Engineer: A phenylalanine sits on a target loop, between a methionine and two glycines. The target is a TfoX/Sxy family protein from a Rhodobiaceae bacterium: MSEGFQAYLEDLFAGVPGISFRRMFGGTGIFRDGVMIALVVSDVLYLKADDETAPRFEAEGKGPFFYSRKGKQVSLSYYEAPEALFEDTDTFRAWIDTATGVALAGQKDKRRKL

The starting design is a 69-residue minibinder: MKYTIEEIIKMLREYAEEEYDPSSIVESQLKDFIEDLKKAGDDPEKLKEVLRLWQDSPFADFVMEVLSQ

Co-folded model of the target and the binder:
Amino acid sequence: MSEGFQAYLEDLFAGVPGISFRRMFGGTGIFRDGVMIALVVSDVLYLKADDETAPRFEAEGKGPFFYSRKGKQVSLSYYEAPEALFEDTDTFRAWIDTATGVALAGQKDKRRKL
Amino acid sequence: MKYTIEEIIKMLREYAEEEYDPSSIVESQLKDFIEDLKKAGDDPEKLKEVLRLWQDSPFADFVMEVLSQ
Repeated sequence: MSEGFQAYLEDLFAGVPGISFRRMFGGTGIFRDGVMIALVVSDVLYLKADDETAPRFEAEGKGPFFYSRKGKQVSLSYYEAPEALFEDTDTFRAWIDTATGVALAGQKDKRRKL
Repeated sequence: MKYTIEEIIKMLREYAEEEYDPSSIVESQLKDFIEDLKKAGDDPEKLKEVLRLWQDSPFADFVMEVLSQ
């Protein structure tokens, strides 16, 4: 992630309590209270999504982060943030809170696998 | 722990090579994950935290499977 984009995102996330950044996935993982809610790769912000929220991203023309496995595309459950997110604080917080809810639900599901 | 962290990393590299097509994305993900695994070393509590942080990665799923053996 470029230094300019990192500074921009740090300012954007400054109003959200419990945010930390750490290198992950060949990019930067963004954590809220120790739970990963976003991913930055190549200066693109992706938000944690699930089957219920993914259509909202797709309605904005945004798709998942994916890579190739045995000649097939497989995705992480992270979708590119809509441009509207960057335009005002209330929209930003709504998208971030949605991603937080998805991430917390997914963490509970991982616990149940045990 | 049945395996040392270095043995786990070797098995992880072999798994990724066999299961995933080469790409800068896969290589960068492995590099970052392996660096975190090395920092945890054989410390079980640090290793659990790394696996929790990386819980969306199939590579963390693989390491958890190896540890269950």

Analyst: Every structure here, and every gain or loss in binding, comes from computation rather than measurement. Each round changes the running best and is compared with it.

Engineer: What does S28A do, in the binder's second helix?

Analyst: It is predicted to bind better and becomes the running best. Serine and alanine both just graze target G26, so the contacts don't explain the gain. Alanine's preference for helices may help.

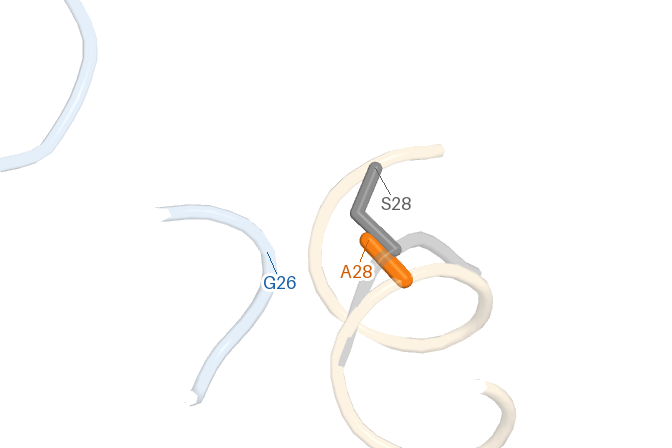
S28A beside target G26, with the old side chain gray, the new one orange and the target blue. In every panel, a dashed line is a polar contact in that particular model; only those that persist from model to model count as bonds in the text.

Engineer: And E18A/Y20D?

Analyst: That is a far poorer predicted binder, with no reliable placement on the target. Binder E18, in the first helix, only brushes target K70, while the binder's loop residue Y20 rests against target Y67 and R69. Losing the ring is the likelier cause, though the changes aren't separated.

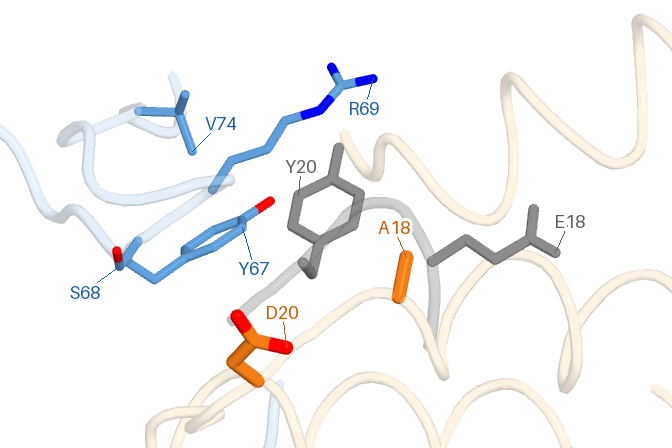
E18A/Y20D laid onto the earlier design's pose, with target Y67, S68 and R69.

Engineer: How about L53E, in the third helix?

Analyst: It is predicted to bind far worse. Leucine lies against target F31, whereas glutamate forms a salt bridge with target R22, and neighboring hydrogen bonds to target G34 and Q107 disappear. A charge pair apparently cannot replace this nonpolar contact.

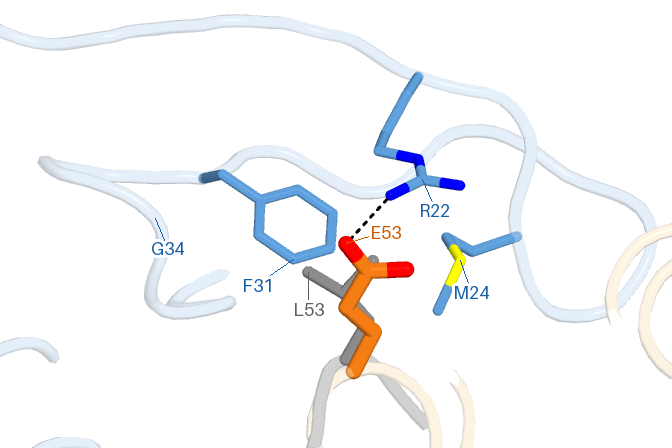
L53E with target R22, M24, F31 and G34.

Engineer: What about V26M, in the second helix?

Analyst: It is a poorer predicted binder. Either side chain meets target Y67, but binder I25 loses that ring, and binder R52 and Q55 lose packing against target Q107 and K110. The longer methionine may unsettle the fit.

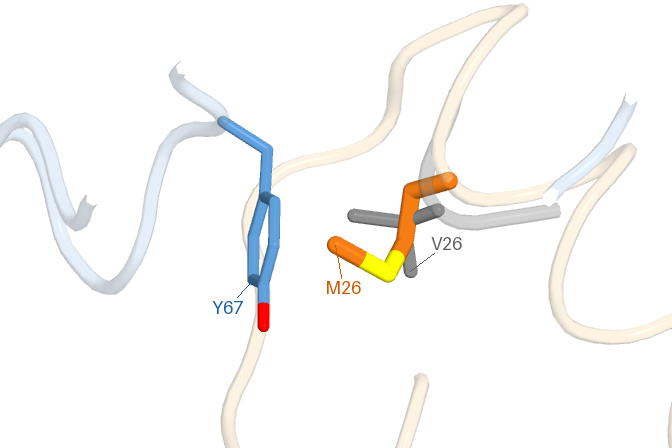
V26M beside target Y67.

Engineer: And Q29N/L53Y?

Analyst: The pair is predicted to bind far worse, and no dependable complex emerges. It shortens the second-helix residue touching target F25 and enlarges the third-helix one touching target F31. Either could spoil the fit.

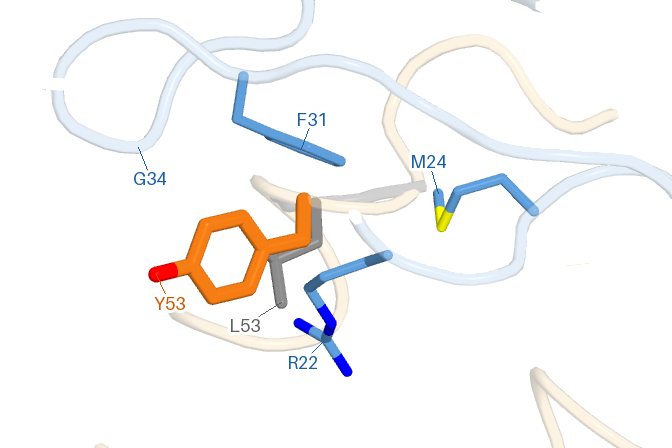
L53Y with target R22, M24, F31 and G34.

Engineer: What happens with Y20F/M64E?

Analyst: It is predicted to bind worse. Phenylalanine keeps tyrosine's contacts with target Y67 and R69. In the fourth helix, methionine's packing against target L114 gives way to a glutamate that hardly reaches target K113. That loss may matter, but so may the missing hydroxyl.

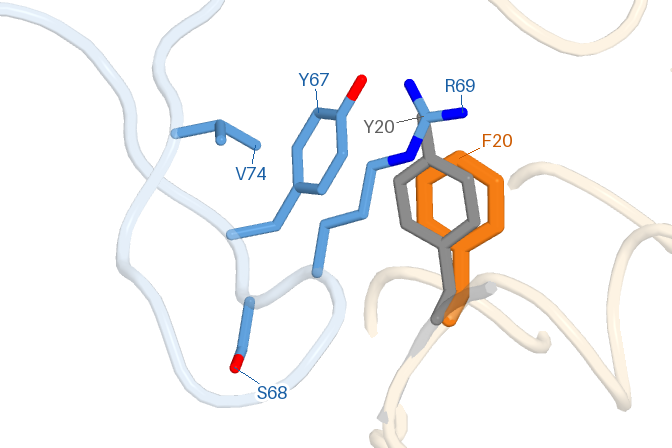
Y20F with target Y67, S68 and R69.

Engineer: What comes of D32L/W54I?

Analyst: It is a far poorer predicted binder, lacking a trustworthy bound arrangement. Binder D32, in the second helix, pairs with target R23 and hydrogen-bonds to the backbone of target G26. Binder W54, in the third, covers target M24 and F25. Both are replaced together, so the blame can't be divided.

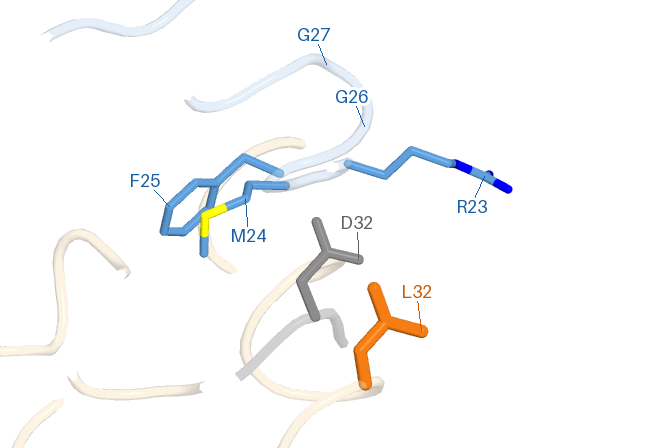
D32L beside target R23 through G27.

Engineer: And D21F, in the loop after the first helix?

Analyst: That makes a far poorer predicted binder. Aspartate hydrogen-bonds to target S68 and the backbone of target K70 and G71. Phenylalanine still touches target R69 and K70 but makes none of those bonds, suggesting that this target turn needs a small polar partner.

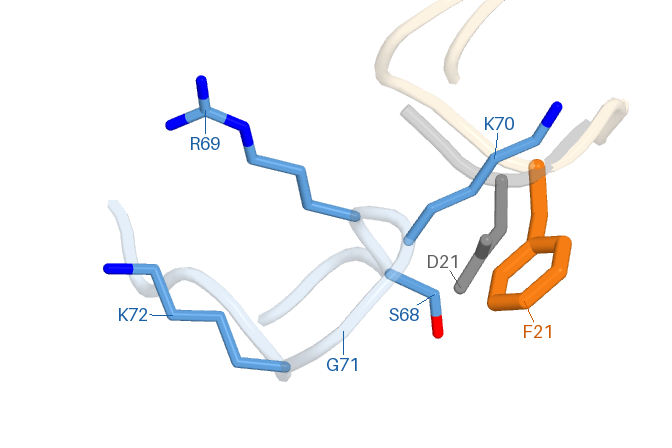
D21F beside target S68 through K72.

Engineer: What does D56W do, in the loop after the third helix?

Analyst: It is predicted to bind far worse, with its position on the target unresolved. Aspartate makes a salt bridge with target K48 and a hydrogen bond with target Y78. Tryptophan lacks the charge and is probably too bulky.

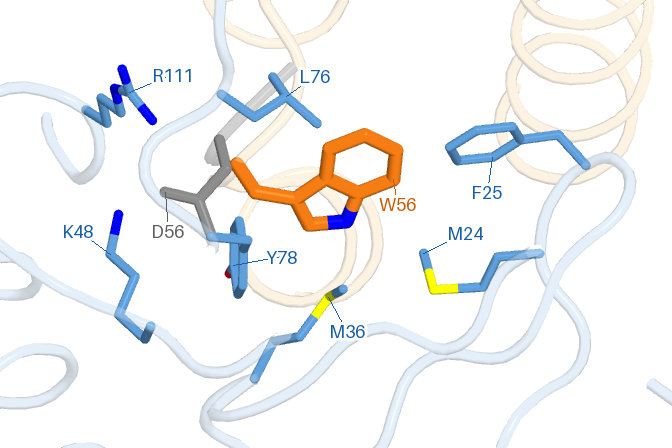
D56W with target M24, F25, K48 and Y78.

Engineer: And W54F?

Analyst: It is predicted to bind far worse. Tryptophan spans target M24 and F25, while phenylalanine reaches only M24. Being aromatic seems insufficient without the larger ring system.

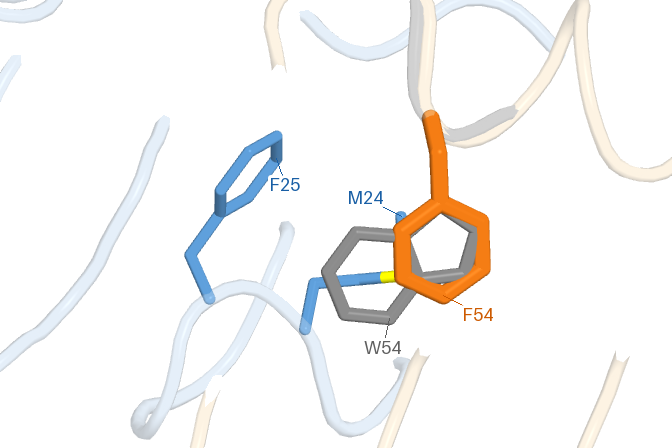
W54F with target M24 and F25.

Engineer: How does D32N/L51V fare?

Analyst: It is a far poorer predicted binder and cannot be placed reliably. Asparagine keeps roughly aspartate's shape but drops the charge facing target R23. Binder L51, in the third helix, has no consistent target contact here, though valine could disturb the fold. The charge is a plausible cause, but isn't isolated.

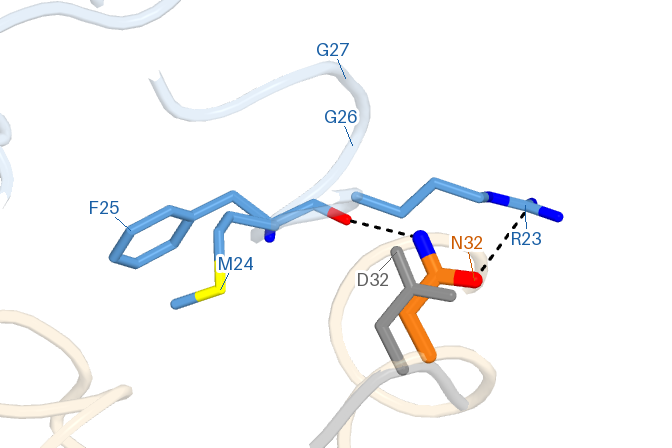
D32N beside target R23 through G27.

Engineer: And D36N/R52F?

Analyst: This is predicted to bind far worse, again without a settled complex. Binder D36, in the second helix, gives up the charge that pairs with target R22. Binder R52, in the third, gives up the side chain that hydrogen-bonds to target Q107 and the G34 backbone. Either could be responsible.

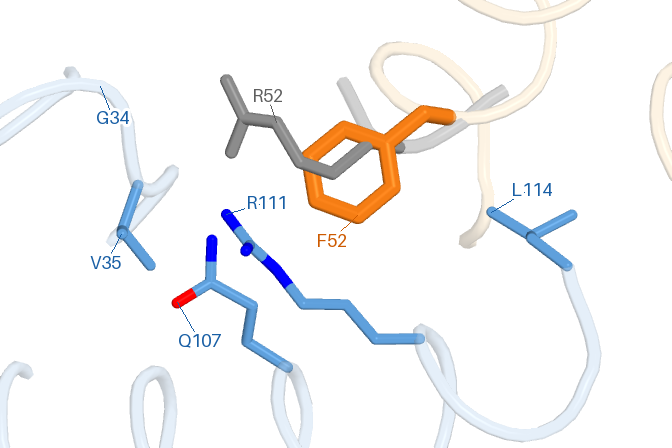
R52F with target G34, Q107, R111 and L114.

Engineer: What about R52Y by itself?

Analyst: It is a poorer predicted binder. Tyrosine leans on target R111 and L114 and removes a positive charge near R111. However, arginine's hydrogen bonds go, as does the one from binder Q55 to target Q107. The ring's packing seems not to repay them.

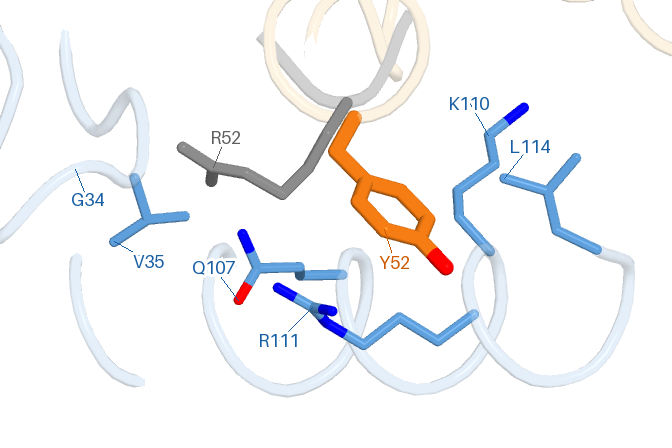
R52Y with target G34, Q107, R111 and L114.

Engineer: And Q29M/R52L?

Analyst: The pair is predicted to bind better and joins S28A in the running best. Methionine keeps glutamine's contact with target F25, offering it a less polar surface. Leucine trades arginine's hydrogen bonds for packing along target K110, R111 and L114, with no like charge beside R111. Binder Q55 now bonds to the backbone of target A103 and Q107. Leucine may fit this target helix better than a ring does, but neither change can claim the gain alone.

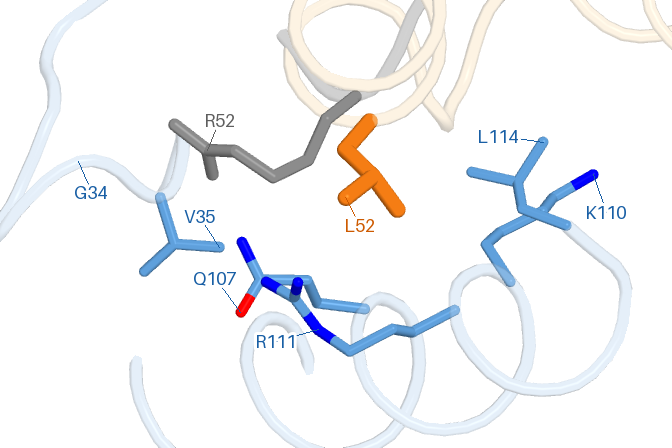
R52L with target Q107, K110, R111 and L114.

Engineer: What does S24P/I25Q do, at the start of the second helix?

Analyst: It gives a better predicted binder, and both changes carry forward. Isoleucine touches target F65. Glutamine touches target F65 and Y67 and hydrogen-bonds to the F66 backbone, although binder D21 loses its backbone bond to target S68. Neither serine nor proline holds a steady target contact, but proline may stiffen the start of the helix. Either change could contribute.

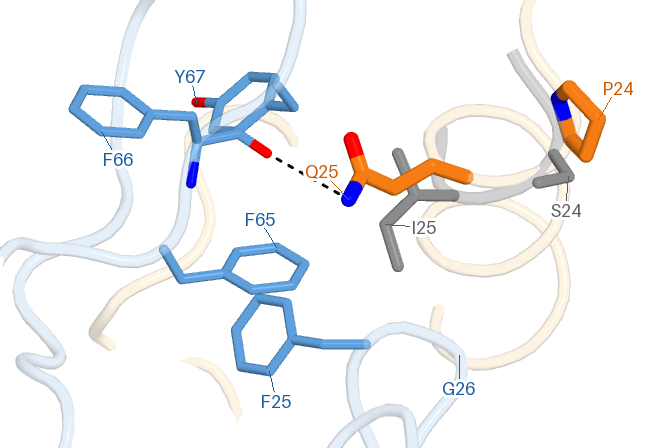
S24P/I25Q with target F25, F65, F66 and Y67.

Engineer: How about Y15F/Q55T?

Analyst: It is predicted to bind worse. In the first helix, either ring merely brushes target R69. Threonine, just past the third helix, keeps contact with target K110 but loses glutamine's bonds to the backbone of target A103 and Q107. Its shorter reach is the likelier cause, though untested alone.

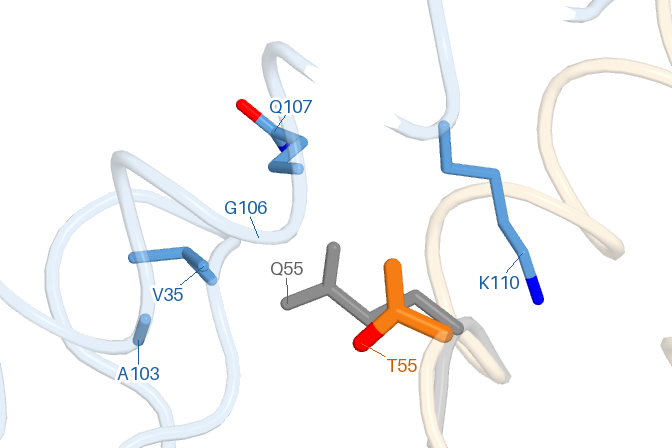
Q55T with target A103, Q107 and K110.

Engineer: And K10E/Q25I?

Analyst: That is a poorer predicted binder. Binder position 10, in the first helix, has no lasting target contact either way. Isoleucine still touches target F65 and Y67 but loses the bond to the F66 backbone, and binder D32 loses its bond to target G26. This supports a role for glutamine's hydrogen bond, although the charge reversal could also matter.

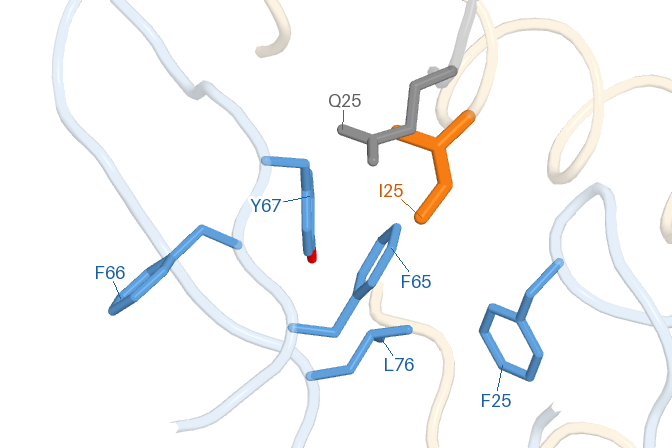
Q25I with target F65, F66 and Y67.

Engineer: Which design is best overall?

Analyst: The one carrying S24P/I25Q/S28A/Q29M/R52L, which is predicted to bind far better than the start, with a confidently modelled interface: MKYTIEEIIKMLREYAEEEYDPSPQVEAMLKDFIEDLKKAGDDPEKLKEVLLLWQDSPFADFVMEVLSQ

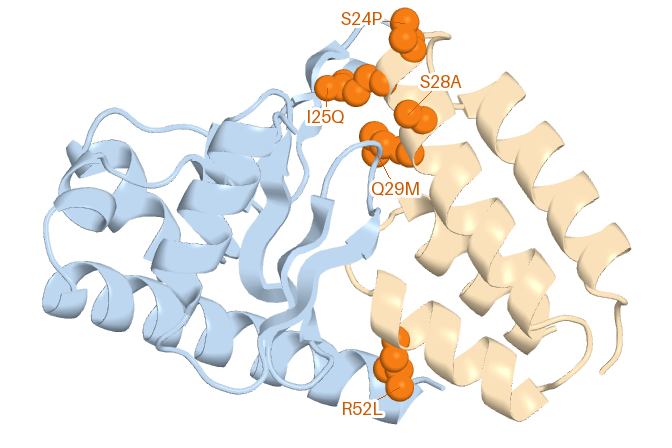
The final complex, with the target pale blue, the binder pale orange and side chains that differ from the start as orange spheres.

Engineer: So what does this target want from a binder?

Analyst: The predictions favor a nonpolar center, with binder W54 across target M24 and F25, and binder L53 against target F31. Around it they favor aspartates, with binder D21 at the target's S68 to G71 turn and binder D56 at target K48 and Y78. Single changes support each of those, as well as alanine at binder position 28.

On evidence from paired changes, they favor binder D32 and D36 opposite target R23 and R22, a ring at binder position 20, methionine at 29 and leucine at 52. They also favor glutamines at binder positions 25 and 55, long enough to reach the target's backbone, with proline at 24. They argue against putting charge in the nonpolar center, shrinking the tryptophan, neutralizing or enlarging the aspartates, and placing methionine at binder position 26 or a ring at 52.